# Designing a nanobody against RecX

The target is regulatory protein RecX from a candidate division Zixibacteria bacterium.

Target sequence: MPVITALKRVKYHKDRFNLFVGKKFLCTVPDYLVEKLQLKEGVDVPPKIVEEIELESNYFRASETAYRLLTMRPHSQLELRMKMQKRGFPNEVINPVIKKCMENGYLDDREFAEAYVKSRLLSKPRGSRMLMSELRNKGVDREIAGEVISEAMRETSEEELAFNLLQKNRNRLLKQKSVDLKLKIRNFLGYRGFGYDAIRRATDDFLKTIDNEEYNFDEEL

Starting nanobody, numbered sequentially along the chain: QVQLQESGGGLVQAGGSLRLSCTTSGLTSSSGAYSWFRQAPGEEREFVGAIRWYNGRTDYADSVKGRFTISRDNAKNTFYLQMNSLKTEDTAVYYCAALRNGLIPYAKYYAYWGQGTQVTVSS

In silico complex, binder last:
Amino acid sequence: MPVITALKRVKYHKDRFNLFVGKKFLCTVPDYLVEKLQLKEGVDVPPKIVEEIELESNYFRASETAYRLLTMRPHSQLELRMKMQKRGFPNEVINPVIKKCMENGYLDDREFAEAYVKSRLLSKPRGSRMLMSELRNKGVDREIAGEVISEAMRETSEEELAFNLLQKNRNRLLKQKSVDLKLKIRNFLGYRGFGYDAIRRATDDFLKTIDNEEYNFDEEL
Amino acid sequence: QVQLQESGGGLVQAGGSLRLSCTTSGLTSSSGAYSWFRQAPGEEREFVGAIRWYNGRTDYADSVKGRFTISRDNAKNTFYLQMNSLKTEDTAVYYCAALRNGLIPYAKYYAYWGQGTQVTVSS
Repeated sequence: MPVITALKRVKYHKDRFNLFVGKKFLCTVPDYLVEKLQLKEGVDVPPKIVEEIELESNYFRASETAYRLLTMRPHSQLELRMKMQKRGFPNEVINPVIKKCMENGYLDDREFAEAYVKSRLLSKPRGSRMLMSELRNKGVDREIAGEVISEAMRETSEEELAFNLLQKNRNRLLKQKSVDLKLKIRNFLGYRGFGYDAIRRATDDFLKTIDNEEYNFDEEL
Repeated sequence: QVQLQESGGGLVQAGGSLRLSCTTSGLTSSSGAYSWFRQAPGEEREFVGAIRWYNGRTDYADSVKGRFTISRDNAKNTFYLQMNSLKTEDTAVYYCAALRNGLIPYAKYYAYWGQGTQVTVSS
């Protein structure tokens, strides 16, 4: 008959205990489980109760892991699931944790997408096609991703973002004269996921800045 | 950097109403939440309710549902706790708190706290 041999409050965590059964560490248990099952040293714990304790302990650990991750930054549902799987939690524990986080509003793919796009456009700008691909890879629904990208580009259009990126890289783009400049710009912006219309209009505007600079120096009418 | 300041506490008779205010500064995340907690003498901090900035979603503890309402005024960087039908059990120090991201109703995840304001409900 398995017997609780120790119940030691965890240092620095007043809400939990390390539980020992048969002089062997079993798991960490929250205070509410200790009270619910009246766990204490010397109590017999049948195998069925040991299984219940292990499942509840695993669910407690998984919930804490999810909450810790979510308070650090937004996650998509898929990203959170993958991180929890990587930490060794089984799906039977992950699934109800994810479901509870969604139902309570702790986990929201739209909020994740908004934060993701905002961060990308500030630190490493890219076009709408690449943003869509990245959000889809994170498991965000296509319609939600499209809405978020469109809203993010209301202040600064995709075309303006492309133009600004060309200006920032002006010296690099103009460095070698042996390459077709229009093709070089198209490849540069295309690699970064800008749409066709944004590329075309940004290229035209960028080329005008080159021509105007030449005319300004020669223009003494 | 982040600062929270409660106001509006005081003494009120049972059945009465009171509105608490929390003025915020230095918090810029649109994905975060503002929460109210309370602590009676000798007890741990208890979640009262929260409002999420993104969509205005509110959550409340069962003990206050239907009596308390959280609202916000973006122009004043202030959020409120309207407390109606007050009971003597509502007597506590009320704290506002903030999460930079998410809405989690457990005090141990909050890094930003106000100093607290006393609410006393007399019978």

All structures and outcomes here are computed predictions, not measurements.

1. Does Y54->L + I104->L leave the target bound more firmly than the starting design does? Prediction: yes, more firmly. In the binder's CDR2 loop, Y54 only grazes target E111, whereas leucine rests against target E114. In CDR3, L104 keeps isoleucine's contacts with target Y67 and Y106, though not T71 in this model. Binder N55 gains a hydrogen bond to target E111, and binder N101 trades contact with target P74 for packing and a backbone hydrogen bond at T71. Either leucine may help the loops settle, and both carry forward in the new running best.

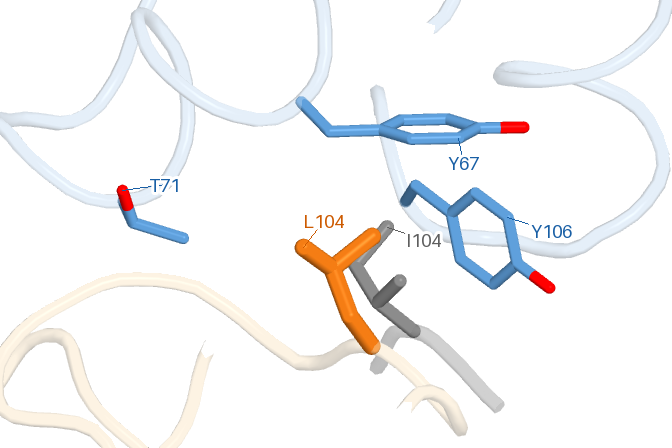
I104->L beside target Y67, T71 and Y106, with the old side chain gray, the new one orange and target residues blue. These views use one predicted model apiece and draw its polar contacts as dashes; the discussion ignores those that don't recur across predictions.

2. True or false: G102->N + Y109->L would outperform the running best in binding the target? Prediction: false, it would fall far short. Binder G102 lies at the edge of target L70, and binder Y109 packs against target Y67 and T71. The variant cannot be placed reliably, so its contacts are unknown. Losing either glycine's flexibility or tyrosine's broad ring could unsettle CDR3.

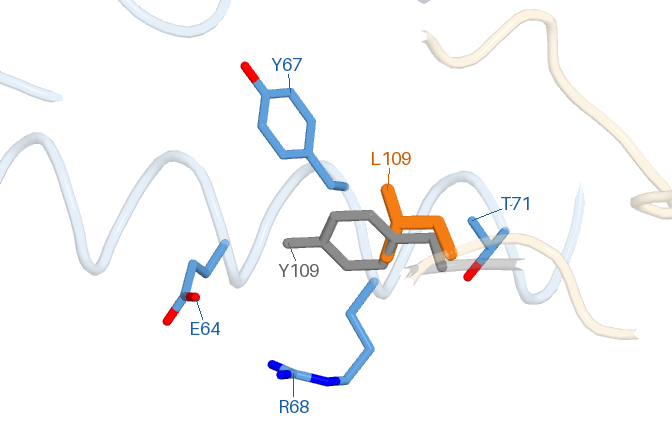
Y109->L overlaid on the earlier pose, near target E64, Y67, R68 and T71.

3. Is the N101->H + Y106->S variant going to bind the target worse than the running best? Prediction: yes, far worse. Binder N101 hydrogen-bonds to the backbone of target T71 and M72, while binder Y106 leans on target Y67. No dependable arrangement emerges for the variant. Histidine may be too bulky so near the backbone, and serine gives up an aromatic surface, but the two effects cannot be separated.

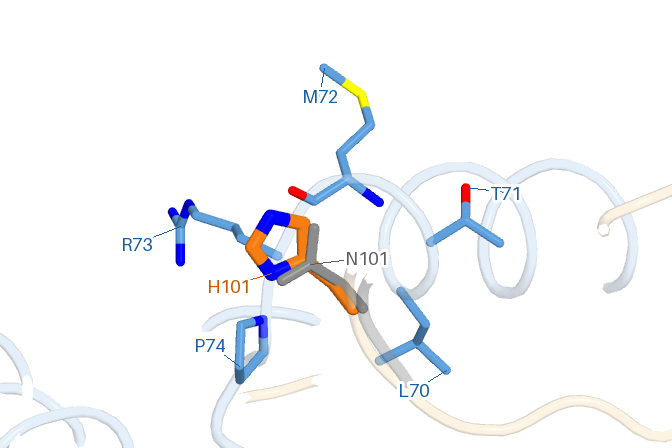
N101->H beside the target stretch from L70 to P74.

4. What about N101->D alone: is the target held more firmly than by the running best? Prediction: no, much less firmly, and the binder's placement becomes uncertain. Aspartate is about the size of asparagine, but it is negatively charged and its side chain cannot donate a hydrogen bond. The backbone carbonyls around target T71 and M72 plausibly need a donor and repel an acid.

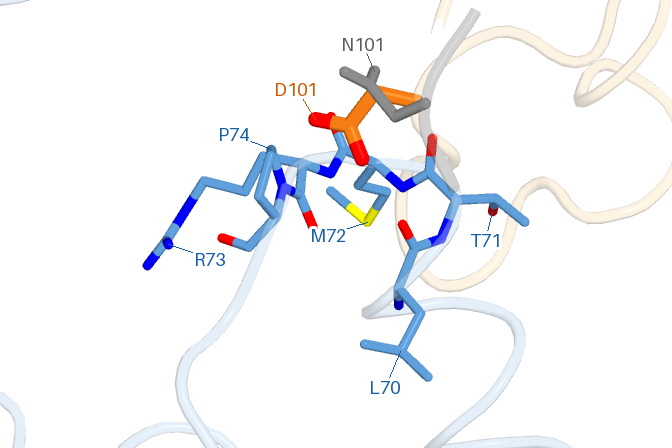
N101->D overlaid on the earlier pose, near target T71, M72 and R73.

5. True or false: N101->S would beat the running best at binding the target? Prediction: true, it would. Serine still nestles against target T71 and R73, but it hydrogen-bonds to the backbone of L70 and R73 instead of T71 and M72. A small, neutral hydroxyl that can both donate and accept seems to suit this spot, where a target helix gives way to a loop. S101 joins the running best.

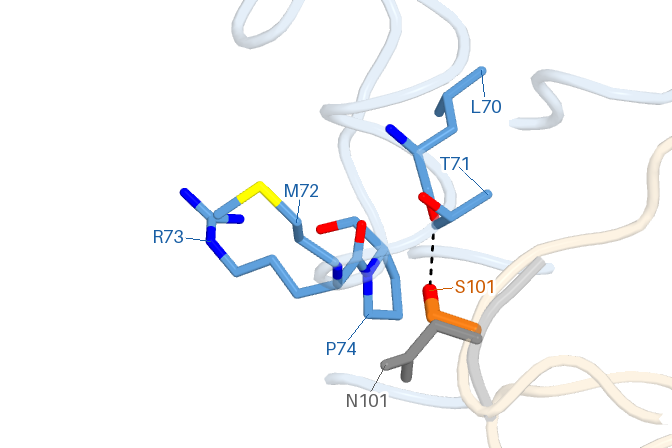
N101->S with target L70, T71, M72 and R73.

6. Will L54->Y + S101->E bind the target worse than the running best? Prediction: yes, much worse. Binder L54 lies along target E114, A115 and K118, and S101 bonds to the target backbone. The variant yields no trustworthy complex to compare. Since the starting design accommodates Y54, suspicion falls mainly on glutamate, another acid at 101, though it is not tested alone.

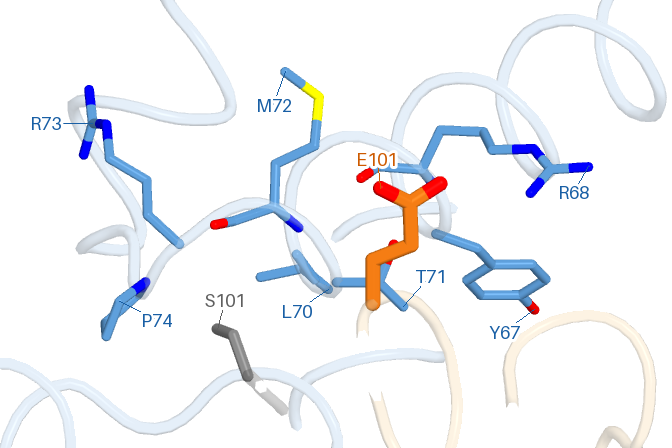
S101->E overlaid on the earlier pose, near target L70, T71 and R73.

7. Would you expect L54->R to grip the target more firmly than the running best does? Prediction: no, less firmly. Arginine forms a salt bridge with target E114 but loses leucine's packing against A115 and K118. The hydrogen bond to the target's G105 backbone also passes from binder R57 to R52. An exposed charge pair may not repay the loss of nonpolar contact along this helix.

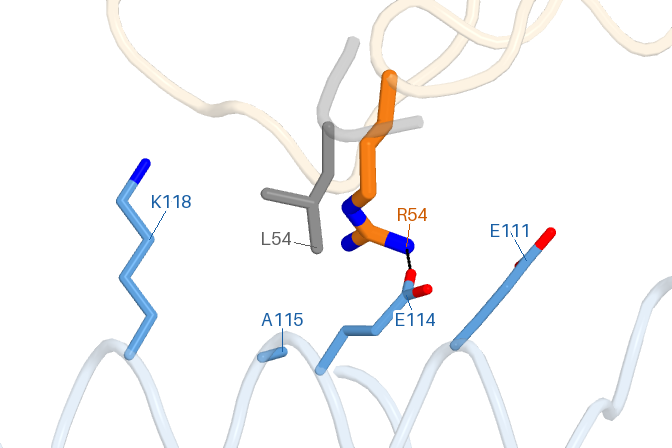
L54->R beside target E111, E114, A115 and K118.

8. True or false: R57->L + Y106->D would outperform the running best? Prediction: false, it would bind far more weakly, with no convincing docked position. Leucine can supply neither binder R57's salt bridge to target E111 nor its hydrogen bond to the target's G105 backbone. Aspartate at binder position 106 puts a charge where a ring meets target Y67. Either change could account for the drop.

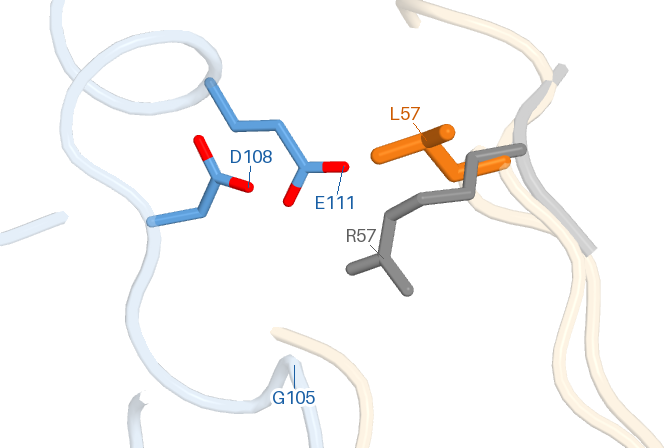
R57->L overlaid on the earlier pose, near target G105, D108 and E111.

9. Is R57->S + L104->I going to bind worse than the running best? Prediction: yes, far worse. Binder S57 finds no lasting partner where arginine reaches target G105 and E111, although binder R52 picks up the G105 bond. Binder I104 touches target Y67, T71 and Y106, just as leucine does in the running best. The contacts point to the missing arginine, but isoleucine's different branching may also matter.

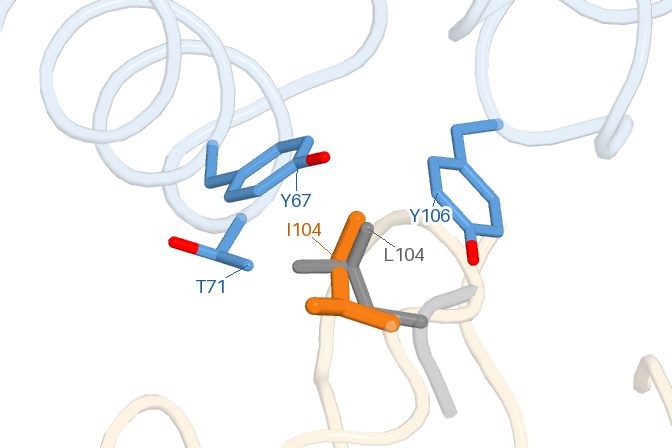
L104->I against target Y67, T71 and Y106.

10. Does R57->L + P105->A leave the target more firmly bound than the running best does? Prediction: no, less firmly. The binder sits differently, and L57 makes no consistent contact in place of arginine's bonds. Binder P105 rests on target Y106, whereas A105 touches target M72 and forms a backbone-to-backbone hydrogen bond with T71. These new contacts apparently do not make up for losing the arginine and the rigid proline together.

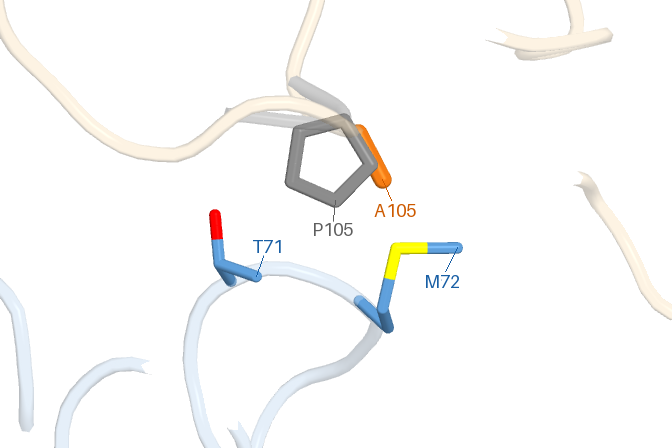
P105->A near target T71 and M72, with the old binder overlaid on the new pose.

11. True or false: S31->V + S101->Q would bind the target better than the running best? Prediction: false, it would do much worse. Binder S31, in CDR1, touches target P74, and S101 tucks against the same stretch at T71 and R73. The variant's position is too uncertain to read. Glutamine can donate hydrogen bonds but may be too long here, and branched valine could add crowding of its own.

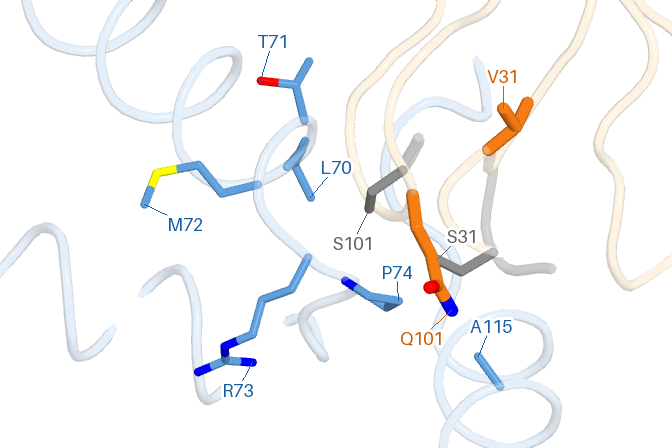
S31->V + S101->Q overlaid on the earlier pose, with target L70 through P74 and A115.

12. Will N55->M + R57->Y bind the target worse than the running best? Prediction: yes, by a wide margin, and without a reliable binding geometry. Binder N55 hydrogen-bonds to target E111 and E114, and binder R57 pairs with that same E111. Methionine lacks a donor and tyrosine lacks a positive charge, so together they probably match this acidic patch poorly.

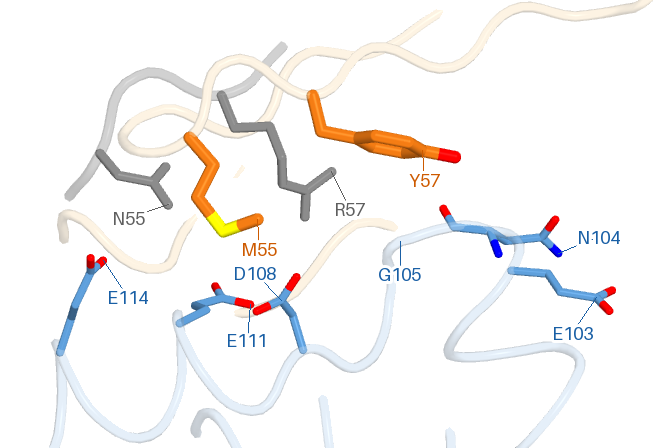
N55->M + R57->Y near target G105, D108, E111 and E114.

13. Do you think R52->Y + G102->L holds the target more firmly than the running best does? Prediction: no, far less firmly. Tyrosine cannot replace binder R52's salt bridge to target E111, and leucine adds bulk where binder G102 skims target L70. With no credible placement, the cause stays open, though both variants that replace this glycine fare badly.

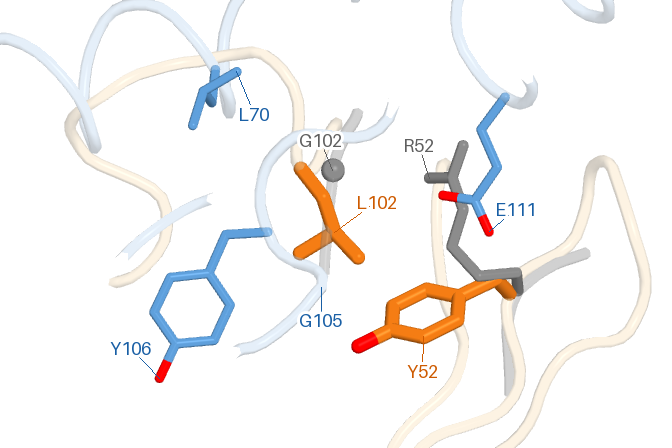
R52->Y + G102->L overlaid on the earlier pose, with target L70, G105, Y106 and E111.

14. True or false: L99->S + Y109->N would outperform the running best in binding? Prediction: false, it would underperform badly. Binder L99 covers target T71, and binder Y109 lies against target Y67. Where the variant would sit is unclear, but smaller, polar side chains probably leave too little nonpolar surface against this helix.

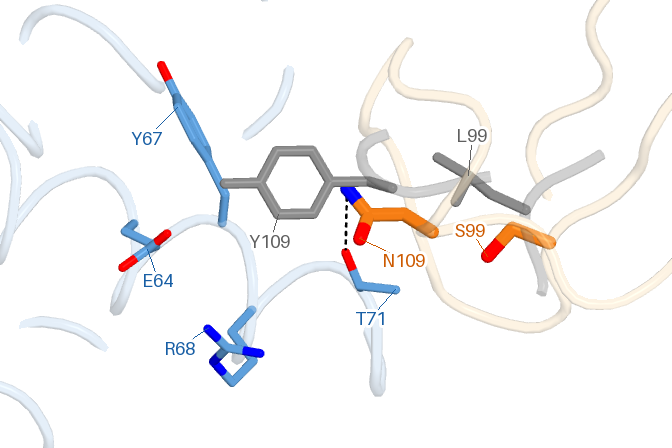
L99->S + Y109->N near target E64, Y67, R68 and T71.

15. Is L103->Y + Y106->F going to bind the target worse than the running best? Prediction: no, better. Binder L103 only brushes target Y106, while Y103 packs against it. Binder F106 keeps its contact with target Y67 and reaches target Y106 too. Binder R57 gains a salt bridge to target D108 as R52 takes over the bond to the target's G105 backbone. Fuller aromatic packing is a plausible reason, though neither mutation is isolated. Both enter the running best.

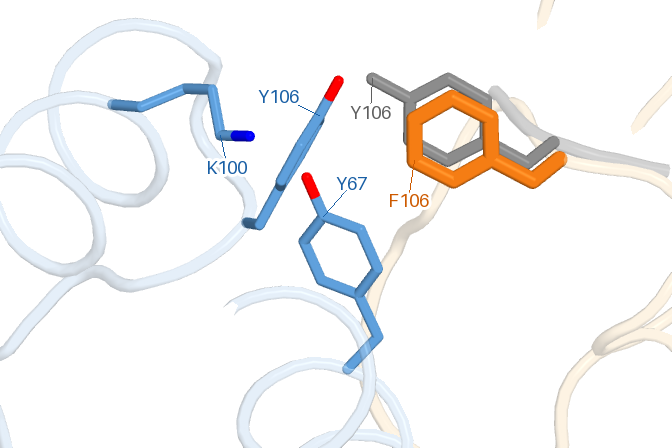
Binder Y106->F beside target Y67, K100 and Y106.

The best design overall carries Y54->L + N101->S + L103->Y + I104->L + Y106->F. It is predicted to bind far better than the start, and its interface is modelled with confidence.

Final sequence: QVQLQESGGGLVQAGGSLRLSCTTSGLTSSSGAYSWFRQAPGEEREFVGAIRWLNGRTDYADSVKGRFTISRDNAKNTFYLQMNSLKTEDTAVYYCAALRSGYLPFAKYYAYWGQGTQVTVSS

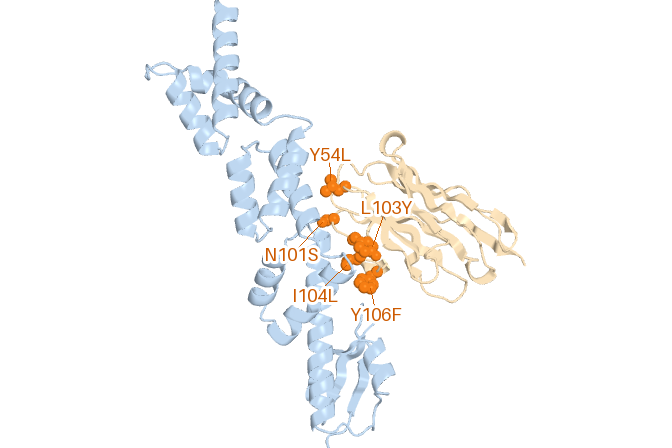
The final complex, with the target pale blue, the binder pale orange and side chains that differ from the start as orange spheres.

For this target, the predictions favor a CDR3 that covers target Y67, T71 and Y106 with nonpolar and aromatic side chains, here L99, Y103, L104, P105, F106 and Y109. At binder position 101 they favor a small, neutral hydrogen-bond donor facing the target backbone: in single mutations, serine improves on asparagine and aspartate falls far behind. Binder K108 also pairs with target D15 and E64 while lying near the like-charged R16, but no variant tests its value.

In CDR2, the predictions favor positive charges and donors (R52, N55 and R57) facing target G105, D108 and E111, with leucine rather than arginine at binder position 54 against target E114 and A115. They argue against an acid at binder position 101. On the less direct evidence of paired mutations, they also disfavor adding bulk at 101 or 102, removing either arginine or P105, and making the CDR3 packing residues small and polar.